Mutations in a minibinder modelled against a Streptomyces mirabilis GDSL-type esterase/lipase family protein

Target sequence: MVRGEGRPAFRAGRSRPGGVEAVVVLLGLNDIGFSETDEQPTYKPAPVVEADELIDGYRELIRQARGRGLRAIGATLLPFGGSDHWGERAAKVSREVNGWILGAGEWDAVVDLNGVLADPEDPDRLRGVYDFGDHLHPNDAGYEVMAEEVAGCF

Starting binder, 81 residues: QNLAFFFASMSAKTLKKFIKKVLGLDDDIELEITRDDDNTVTITYKLPDDDDEDTVVLVADIDDDDDDTFDFNELVIVVKN

In silico complex, binder last:
Amino acid sequence: MVRGEGRPAFRAGRSRPGGVEAVVVLLGLNDIGFSETDEQPTYKPAPVVEADELIDGYRELIRQARGRGLRAIGATLLPFGGSDHWGERAAKVSREVNGWILGAGEWDAVVDLNGVLADPEDPDRLRGVYDFGDHLHPNDAGYEVMAEEVAGCF
Amino acid sequence: QNLAFFFASMSAKTLKKFIKKVLGLDDDIELEITRDDDNTVTITYKLPDDDDEDTVVLVADIDDDDDDTFDFNELVIVVKN
Repeated sequence: MVRGEGRPAFRAGRSRPGGVEAVVVLLGLNDIGFSETDEQPTYKPAPVVEADELIDGYRELIRQARGRGLRAIGATLLPFGGSDHWGERAAKVSREVNGWILGAGEWDAVVDLNGVLADPEDPDRLRGVYDFGDHLHPNDAGYEVMAEEVAGCF
Repeated sequence: QNLAFFFASMSAKTLKKFIKKVLGLDDDIELEITRDDDNTVTITYKLPDDDDEDTVVLVADIDDDDDDTFDFNELVIVVKN
């Protein structure tokens, strides 16, 4: 885990860029994608992931962050429609998790990366200018916008 | 093990730019990236007029050992003052 005292945290009157001790969680989509492949014959079939399993993992991370005096900042899962991971189960899990992130009030702050990166004509998909080309991974422009949105929480 | 479908795939240059923007750091701040293990990347920097180093830790499921590319399955950014 991160060392808690990277600098004298008690230097009075000193402001810093960002000025915030926080944990930002930008995660979860790969685990959901693996659920959609559980029917595939592989040596390591993708694990099945339910929404409440992912939510329980986020709750534990929030608890740990707060126990260390950190703000817990959650980000919605990105759109991945049209990707190899997309399917009815993964879409349902993603919507349930994102609904919880945005609506449950359990995070200290939330960032709606899904809404920001979505194609307005098809909100299940990354907007083309942010899409690496596989409907799953952002390109550099997508990463820039993600960073701008996360920075707004500090 | 897992055939990871990475959420993020960033060059070191892209990662530095991403972290600078998240933290509001000027473009000319020098960042040092250290990959500590498969799950932890440490980034250190100094602000102008400050002898103290600041640290940001990324906790992630990283399957790639390429020093110039970071493929993240999951990403948690820990910012401490």

The starting binder met the target in three areas. Its N-terminal loop lay near target His85 and His137. Its first strand and helix rested against the target helix carrying Tyr143, Glu144 and Ala147, and its fifth strand formed backbone hydrogen bonds with target Val24 and Leu26. All structures and effects on binding described here were computed, and none was measured. Each variant was built on the baseline, the best design up to that point, and compared with it.

Val79 to Trp, in the binder's fifth strand, was disfavored by the calculation. Valine had only grazed target Val20, Glu21, Ala22 and Leu70, and the much larger indole found no firmer contact. The binder shifted, and its Glu74 left target Leu27. The added bulk apparently had no useful place to go.

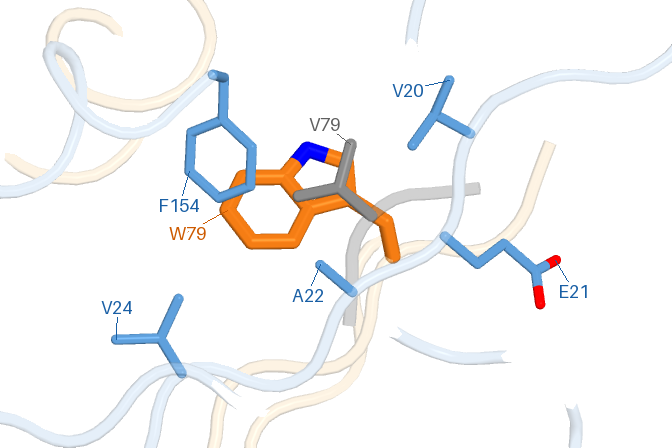
Val79 to Trp near target Val20, Glu21, Ala22 and Phe154, with the old side chain gray, the new one orange and target residues blue. Here and below, any dashes link polar atoms that lie close in one sampled model; the text counts only contacts that most of the models share.

Ile77 to Arg with Asn81 to Asp was strongly disfavored. Binder Ile77 had paired its backbone with target Val24, and the terminal Asn81 had rested against target Glu21, but the variant could not be placed reliably on the target. A charge beside a hydrophobic strand or an acid beside a glutamate could each have been responsible.

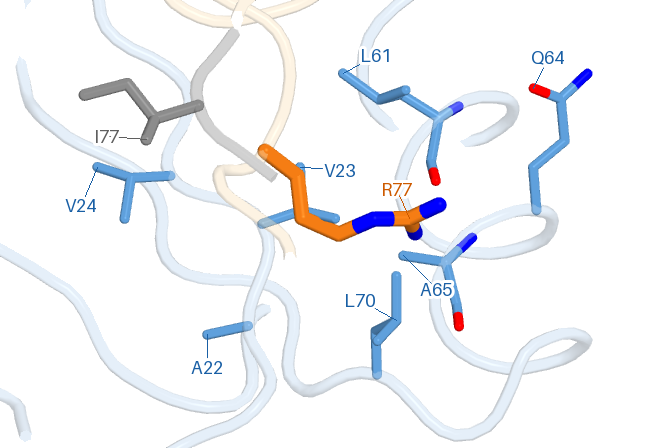
Ile77 to Arg near target Ala22, Val23 and Val24, with the variant laid onto the earlier design's pose.

The calculation favored Ala8 to Leu, in the binder's first strand, and this variant became the baseline. Alanine had reached only target Tyr143, whereas leucine also met Leu27 and Pro138. The longer side chain probably filled a hydrophobic space that a methyl group had left open. The binder shifted, and its Glu74 lost contact with target Leu27 at no evident cost.

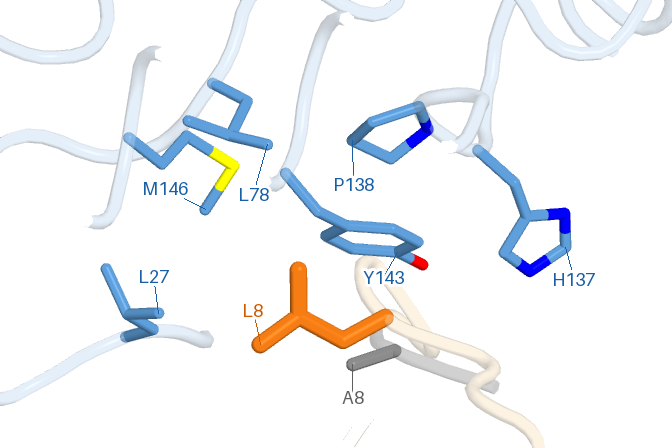
Ala8 to Leu among target Leu27, Pro138, Tyr143 and Met146.

Phe18 to Ala, in the binder's first helix, was strongly disfavored. The ring had covered target Tyr143, Met146 and Ala147, and without it no dependable binding arrangement emerged. This suggested that the nonpolar contact between the two helices anchored the complex.

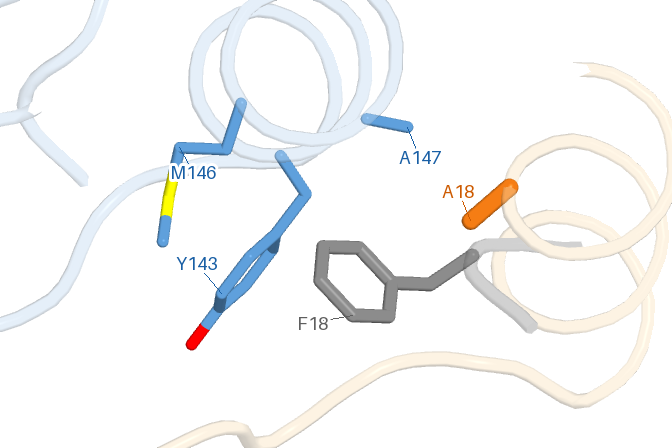
Phe18 to Ala opposite target Tyr143, Met146 and Ala147.

Phe5 to Lys, in the binder's N-terminal loop, made no appreciable difference and was not retained. Phenylalanine had lain against target Phe80 and His85. In a shifted pose, lysine kept the His85 contact and formed a backbone-mediated hydrogen bond with target Asn30, while binder Glu74 came close to the like-charged target Asp31. At this stage the ring seemed replaceable.

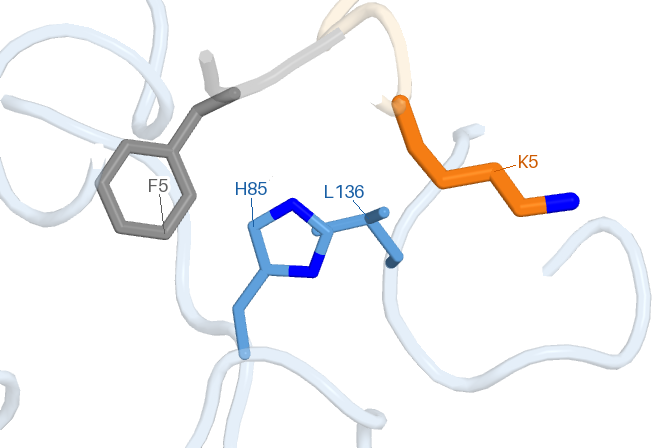
Phe5 to Lys near target His85 and Leu136, with the old binder laid onto the new pose.

Phe6 to Leu together with Val59 to Ile was favored by the calculation, and both entered the baseline. Loop position 6 exchanged a backbone hydrogen bond with target His137 for nonpolar contact with Leu27. Position 59, in the fourth strand, had no persistent target contact in either form. As the binder moved, its Phe5 left target His85 and settled against Leu77, Val93 and Ser94. This repacking may have produced the gain, although neither mutation was tested alone.

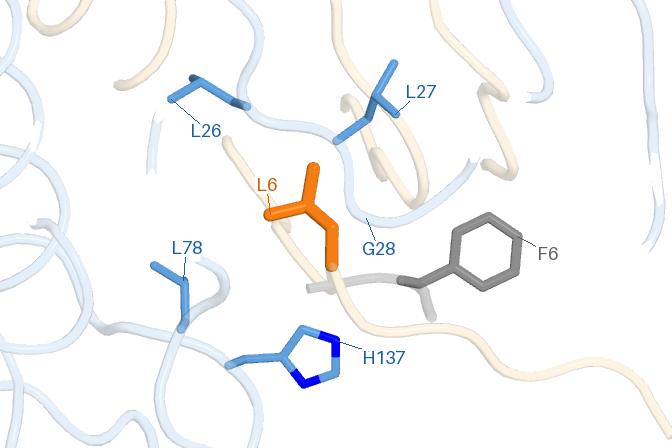
Phe6 to Leu near target Leu26, Leu27, Gly28 and His137.

The calculation was essentially indifferent to Tyr45 to Phe with Asp61 to Gln, in the third and fourth strands, and the baseline stood. Position 45 gave up a marginal contact with target Phe10, and Gln61 merely brushed target Tyr43. Binder Leu47 and Val57 gained contacts with target Arg14 and Gln40, while binder Val79 lost target Phe154. Both mutated sites appeared peripheral.

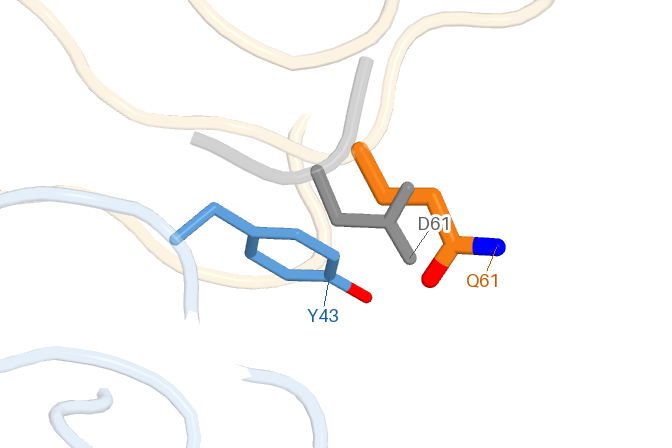
Asp61 to Gln beside target Tyr43.

A variant combining Asn2 to Phe, Asn73 to Ser, Glu74 to Ser and Val76 to Ile was favored and became the baseline. Asn2 had lacked a stable partner, whereas Phe2 lay against target Pro47 and Val49. In the fifth strand, Ser73 lightly touched target Leu27, and position 74 moved from Leu29 to Leu27. Ile76 kept valine's contact with target Val25 and extended to Gly28 and Leu61. Binder Ile59 also reached target Tyr43 in the new pose. Greater hydrophobic burial was a plausible cause, but the credit could not be divided among the mutations.

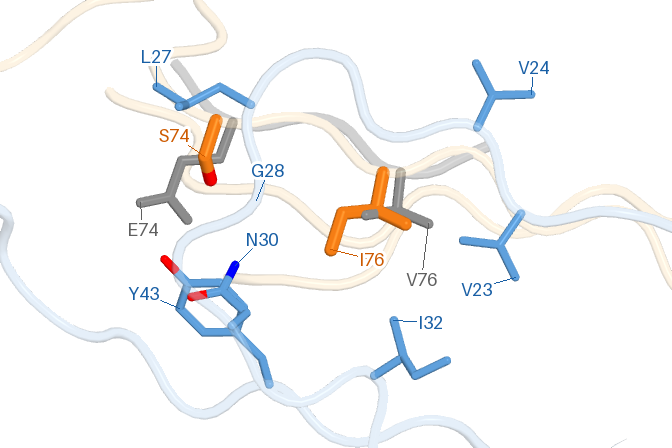
Val76 to Ile and Glu74 to Ser near target Val23, Val24, Leu27 and Gly28.

Phe7 to Thr, in the N-terminal loop, was disfavored. The ring had lain against target His85, Leu136 and His137, while threonine offered only a hydrogen bond to His137. Binder Gln1 and Leu3 also came away from target Arg89, and Leu3 lost its backbone pairing with target Val48. A small polar group seemed a poor substitute for the broad aromatic surface.

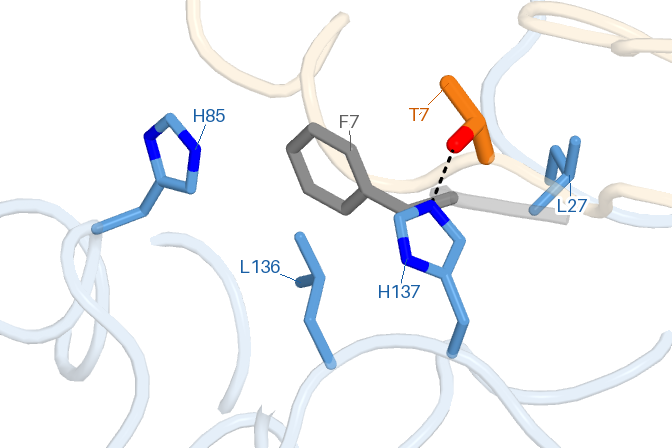
Phe7 to Thr beside target His85, Leu136 and His137.

The calculation strongly disfavored Phe18 to Val. Valine still touched target Tyr143 and Ala147 but did not reach Met146. Binder Lys17 gained a salt bridge with target Glu144, yet the pose shifted and the binder's first three residues lost contacts. Taken with the alanine result, this implied that the position needed size as well as hydrophobicity.

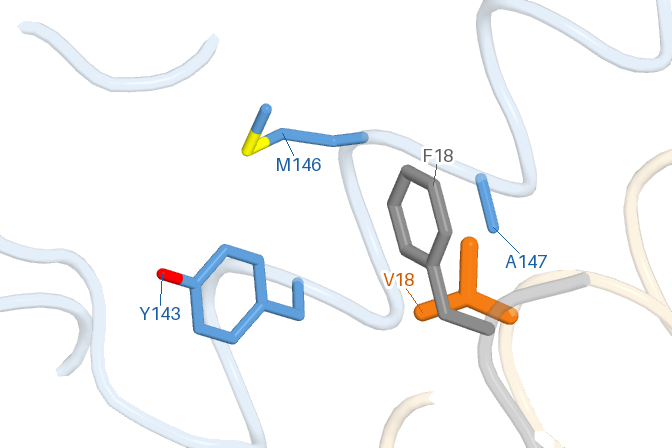
Phe18 to Val opposite target Tyr143, Met146 and Ala147.

Leu3 to Arg, Phe18 to Met, Lys21 to Gln and Val78 to Ser were strongly disfavored as a group. Leu3 had paired with the backbone of target Val48 and nestled against Arg89, Ala90 and Val93, whereas arginine only skimmed Asp31 and Val49. Met18 retained just target Ala147. Gln21 hydrogen bonded to the backbone of target Glu144 but could not reproduce lysine's salt bridges with Glu144 and Glu148. Ser78, replacing a loosely engaged valine, hydrogen bonded to target Glu21. The new polar contacts apparently did not offset these losses, whose separate costs remained unknown.

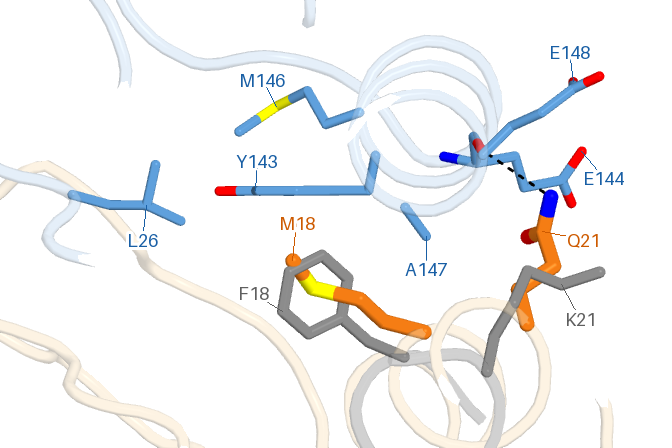
Lys21 to Gln and Phe18 to Met along target Tyr143, Glu144, Met146, Ala147 and Glu148.

Leu6 to Lys, Pro48 to Ser, Ala60 to Ser and Ile77 to Thr were together strongly disfavored by the calculation. Position 6 left target Leu27 for the polar Asn30. Thr77 lost isoleucine's backbone pairing with target Val24 and its contact with Leu26. Position 48 stayed clear of the target, and position 60 lost only a faint contact with Tyr43. Binder Ile76 now paired with target Val25, and binder Leu3 with target Phe34 in place of Val48. Polar residues at positions 6 and 77 were the likeliest, though unproven, source of this rearrangement.

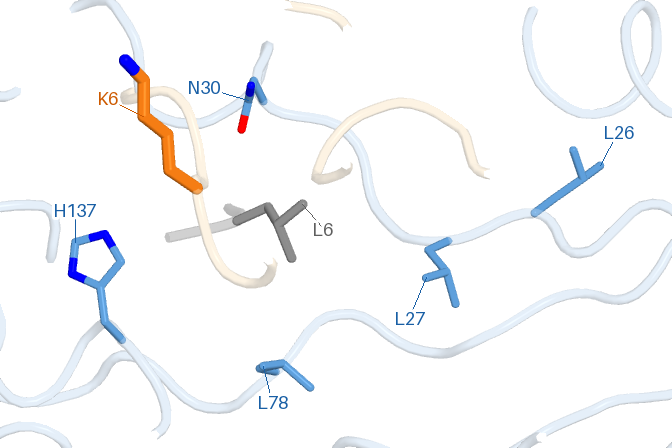
Leu6 to Lys near target Leu26, Leu27 and Asn30.

The combination of Leu3 to Phe, Ser9 to Ala, Leu47 to Gln and Ile59 to Glu was strongly disfavored. Phe3 touched target Val49, Arg89 and Ala90 but lost Val93 and the backbone pairing with Val48. Ala9 preserved the backbone hydrogen bond with target Tyr143, and loop position 47 had no lasting contact before or after. Glu59 abandoned target Pro41 and Tyr43, and binder Ile76 and Ile77 also lost packing. An oversized ring at position 3 or a charge at position 59 might have been at fault.

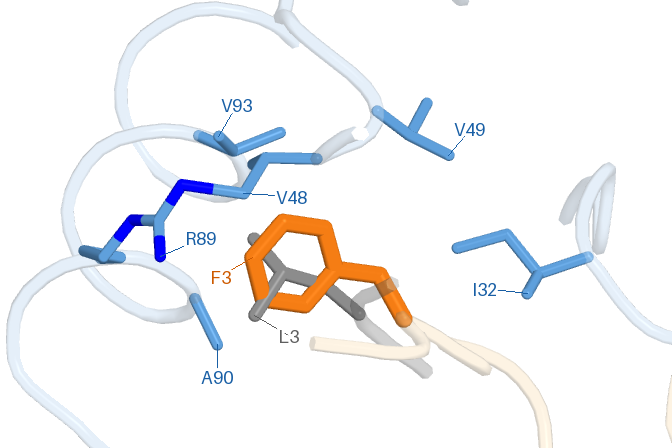
Leu3 to Phe among target Val48, Val49, Arg89, Ala90 and Val93.

Val79 to Phe was disfavored by the calculation. The ring gained contact with target Val23 and Phe154, but the backbone partner changed from Ala22 to Val23. Binder Gln1, Phe2 and Ile76 lost contacts as the pose moved. Accommodating the ring probably disturbed the alignment of the strands.

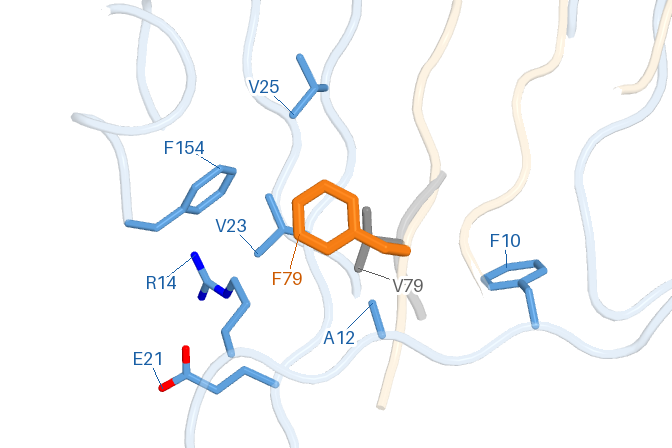
Val79 to Phe near target Phe10, Glu21, Val23 and Phe154.

The calculation disfavored Val79 to Arg. Arginine kept the backbone pairing with target Ala22 and reached Pro8 and Phe154. The binder nevertheless shifted, its Phe5 and Leu6 gaining target Gly28 and Leu26 while its Phe2 and Leu3 lost target Val49 and Val48. Tryptophan, phenylalanine and arginine had all fallen short of valine, suggesting that a compact, strand-forming residue suited this position.

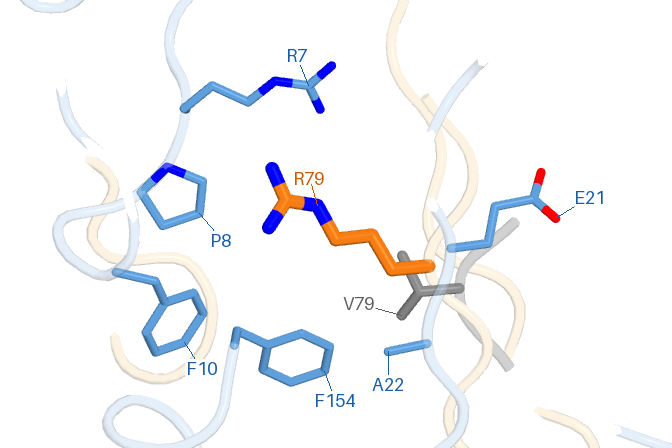
Val79 to Arg near target Pro8, Glu21, Ala22 and Phe154.

Lys80 to Tyr, in the binder's C-terminal loop, was disfavored. Lysine had lain against target Glu21, which tyrosine scarcely reached. In the altered pose, binder Asn39 and Ile59 lost target Tyr43 and Pro41, respectively. A flexible positive side chain may have suited the acidic neighbor better, although no salt bridge had been seen.

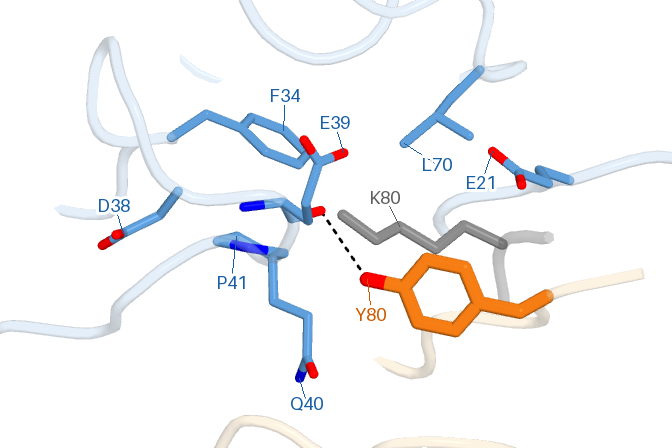
Lys80 to Tyr near target Glu21, Glu39 and Leu70.

Ile77 to Leu, a change only in branching, was disfavored by the calculation. The backbone pairing with target Val24 survived, but the side chain moved from Leu26 to Val24. Binder Leu75 lost its backbone pairing with target Leu27, and binder Ile76 left target Val25. With the arginine and threonine variants, this suggested a preference for a side chain that was both beta-branched and fully nonpolar.

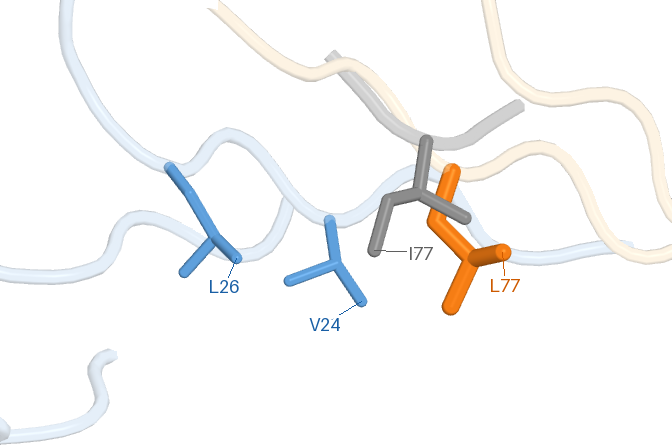
Ile77 to Leu beside target Val24 and Leu26.

Phe5 to Gln was strongly disfavored. The ring had occupied a largely hydrophobic pocket formed by target Leu77, Phe80, Ala90, Val93 and Ser94. Glutamine instead hydrogen bonded to target Asn30, and the binder's first three residues lost contacts. Lysine had been tolerated here before the ring entered this pocket, so the position had probably become important only after the loop repacked.

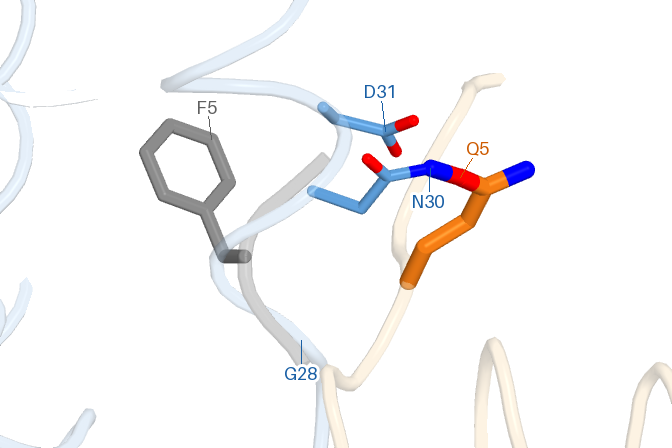
Phe5 to Gln near target Gly28, Asn30 and Asp31, with the old binder laid onto the new pose.

The best design overall carried Asn2 to Phe, Phe6 to Leu, Ala8 to Leu, Val59 to Ile, Asn73 to Ser, Glu74 to Ser and Val76 to Ile. The calculation favored it strongly over the starting binder, and its interface was predicted with confidence.

Final sequence: QFLAFLFLSMSAKTLKKFIKKVLGLDDDIELEITRDDDNTVTITYKLPDDDDEDTVVLIADIDDDDDDTFDFSSLIIVVKN

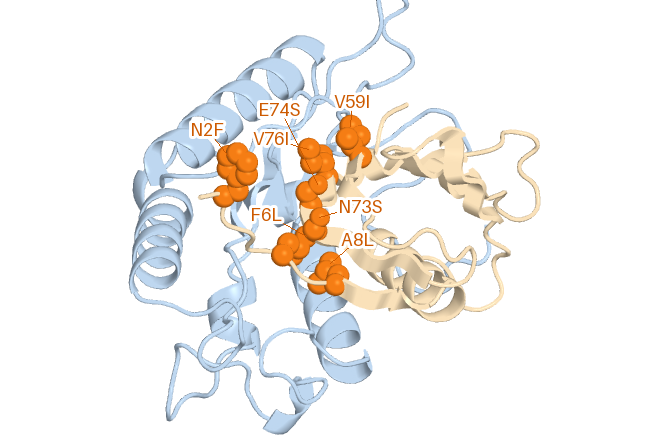
The whole final complex, with the target pale blue, the binder pale orange and side chains that differ from the start shown as orange spheres.

Overall, the predictions favored a binder that presented well-fitted hydrophobic side chains in three areas. At the N-terminal end, they favored Phe5 in the pocket around target Phe80 and Val93, Phe7 against target His85, Leu136 and His137, and Leu8 by target Pro138 and Tyr143. In the first helix, they favored a large aromatic residue at position 18, over target Tyr143, Met146 and Ala147. In the fifth strand, they favored backbone pairing with the target's Ala22 to Leu27 segment, with beta-branched Ile77 and Val79 followed by Lys80. Binder Phe2, Leu3, Leu6, Ile59 and Ile76, and Lys21 opposite target Glu144 and Glu148, were supported only by variants with several mutations. The predictions argued against shrinking Phe18, replacing the buried loop rings with polar groups, altering the shape of Ile77 or enlarging Val79, even where the replacement made new contacts of its own.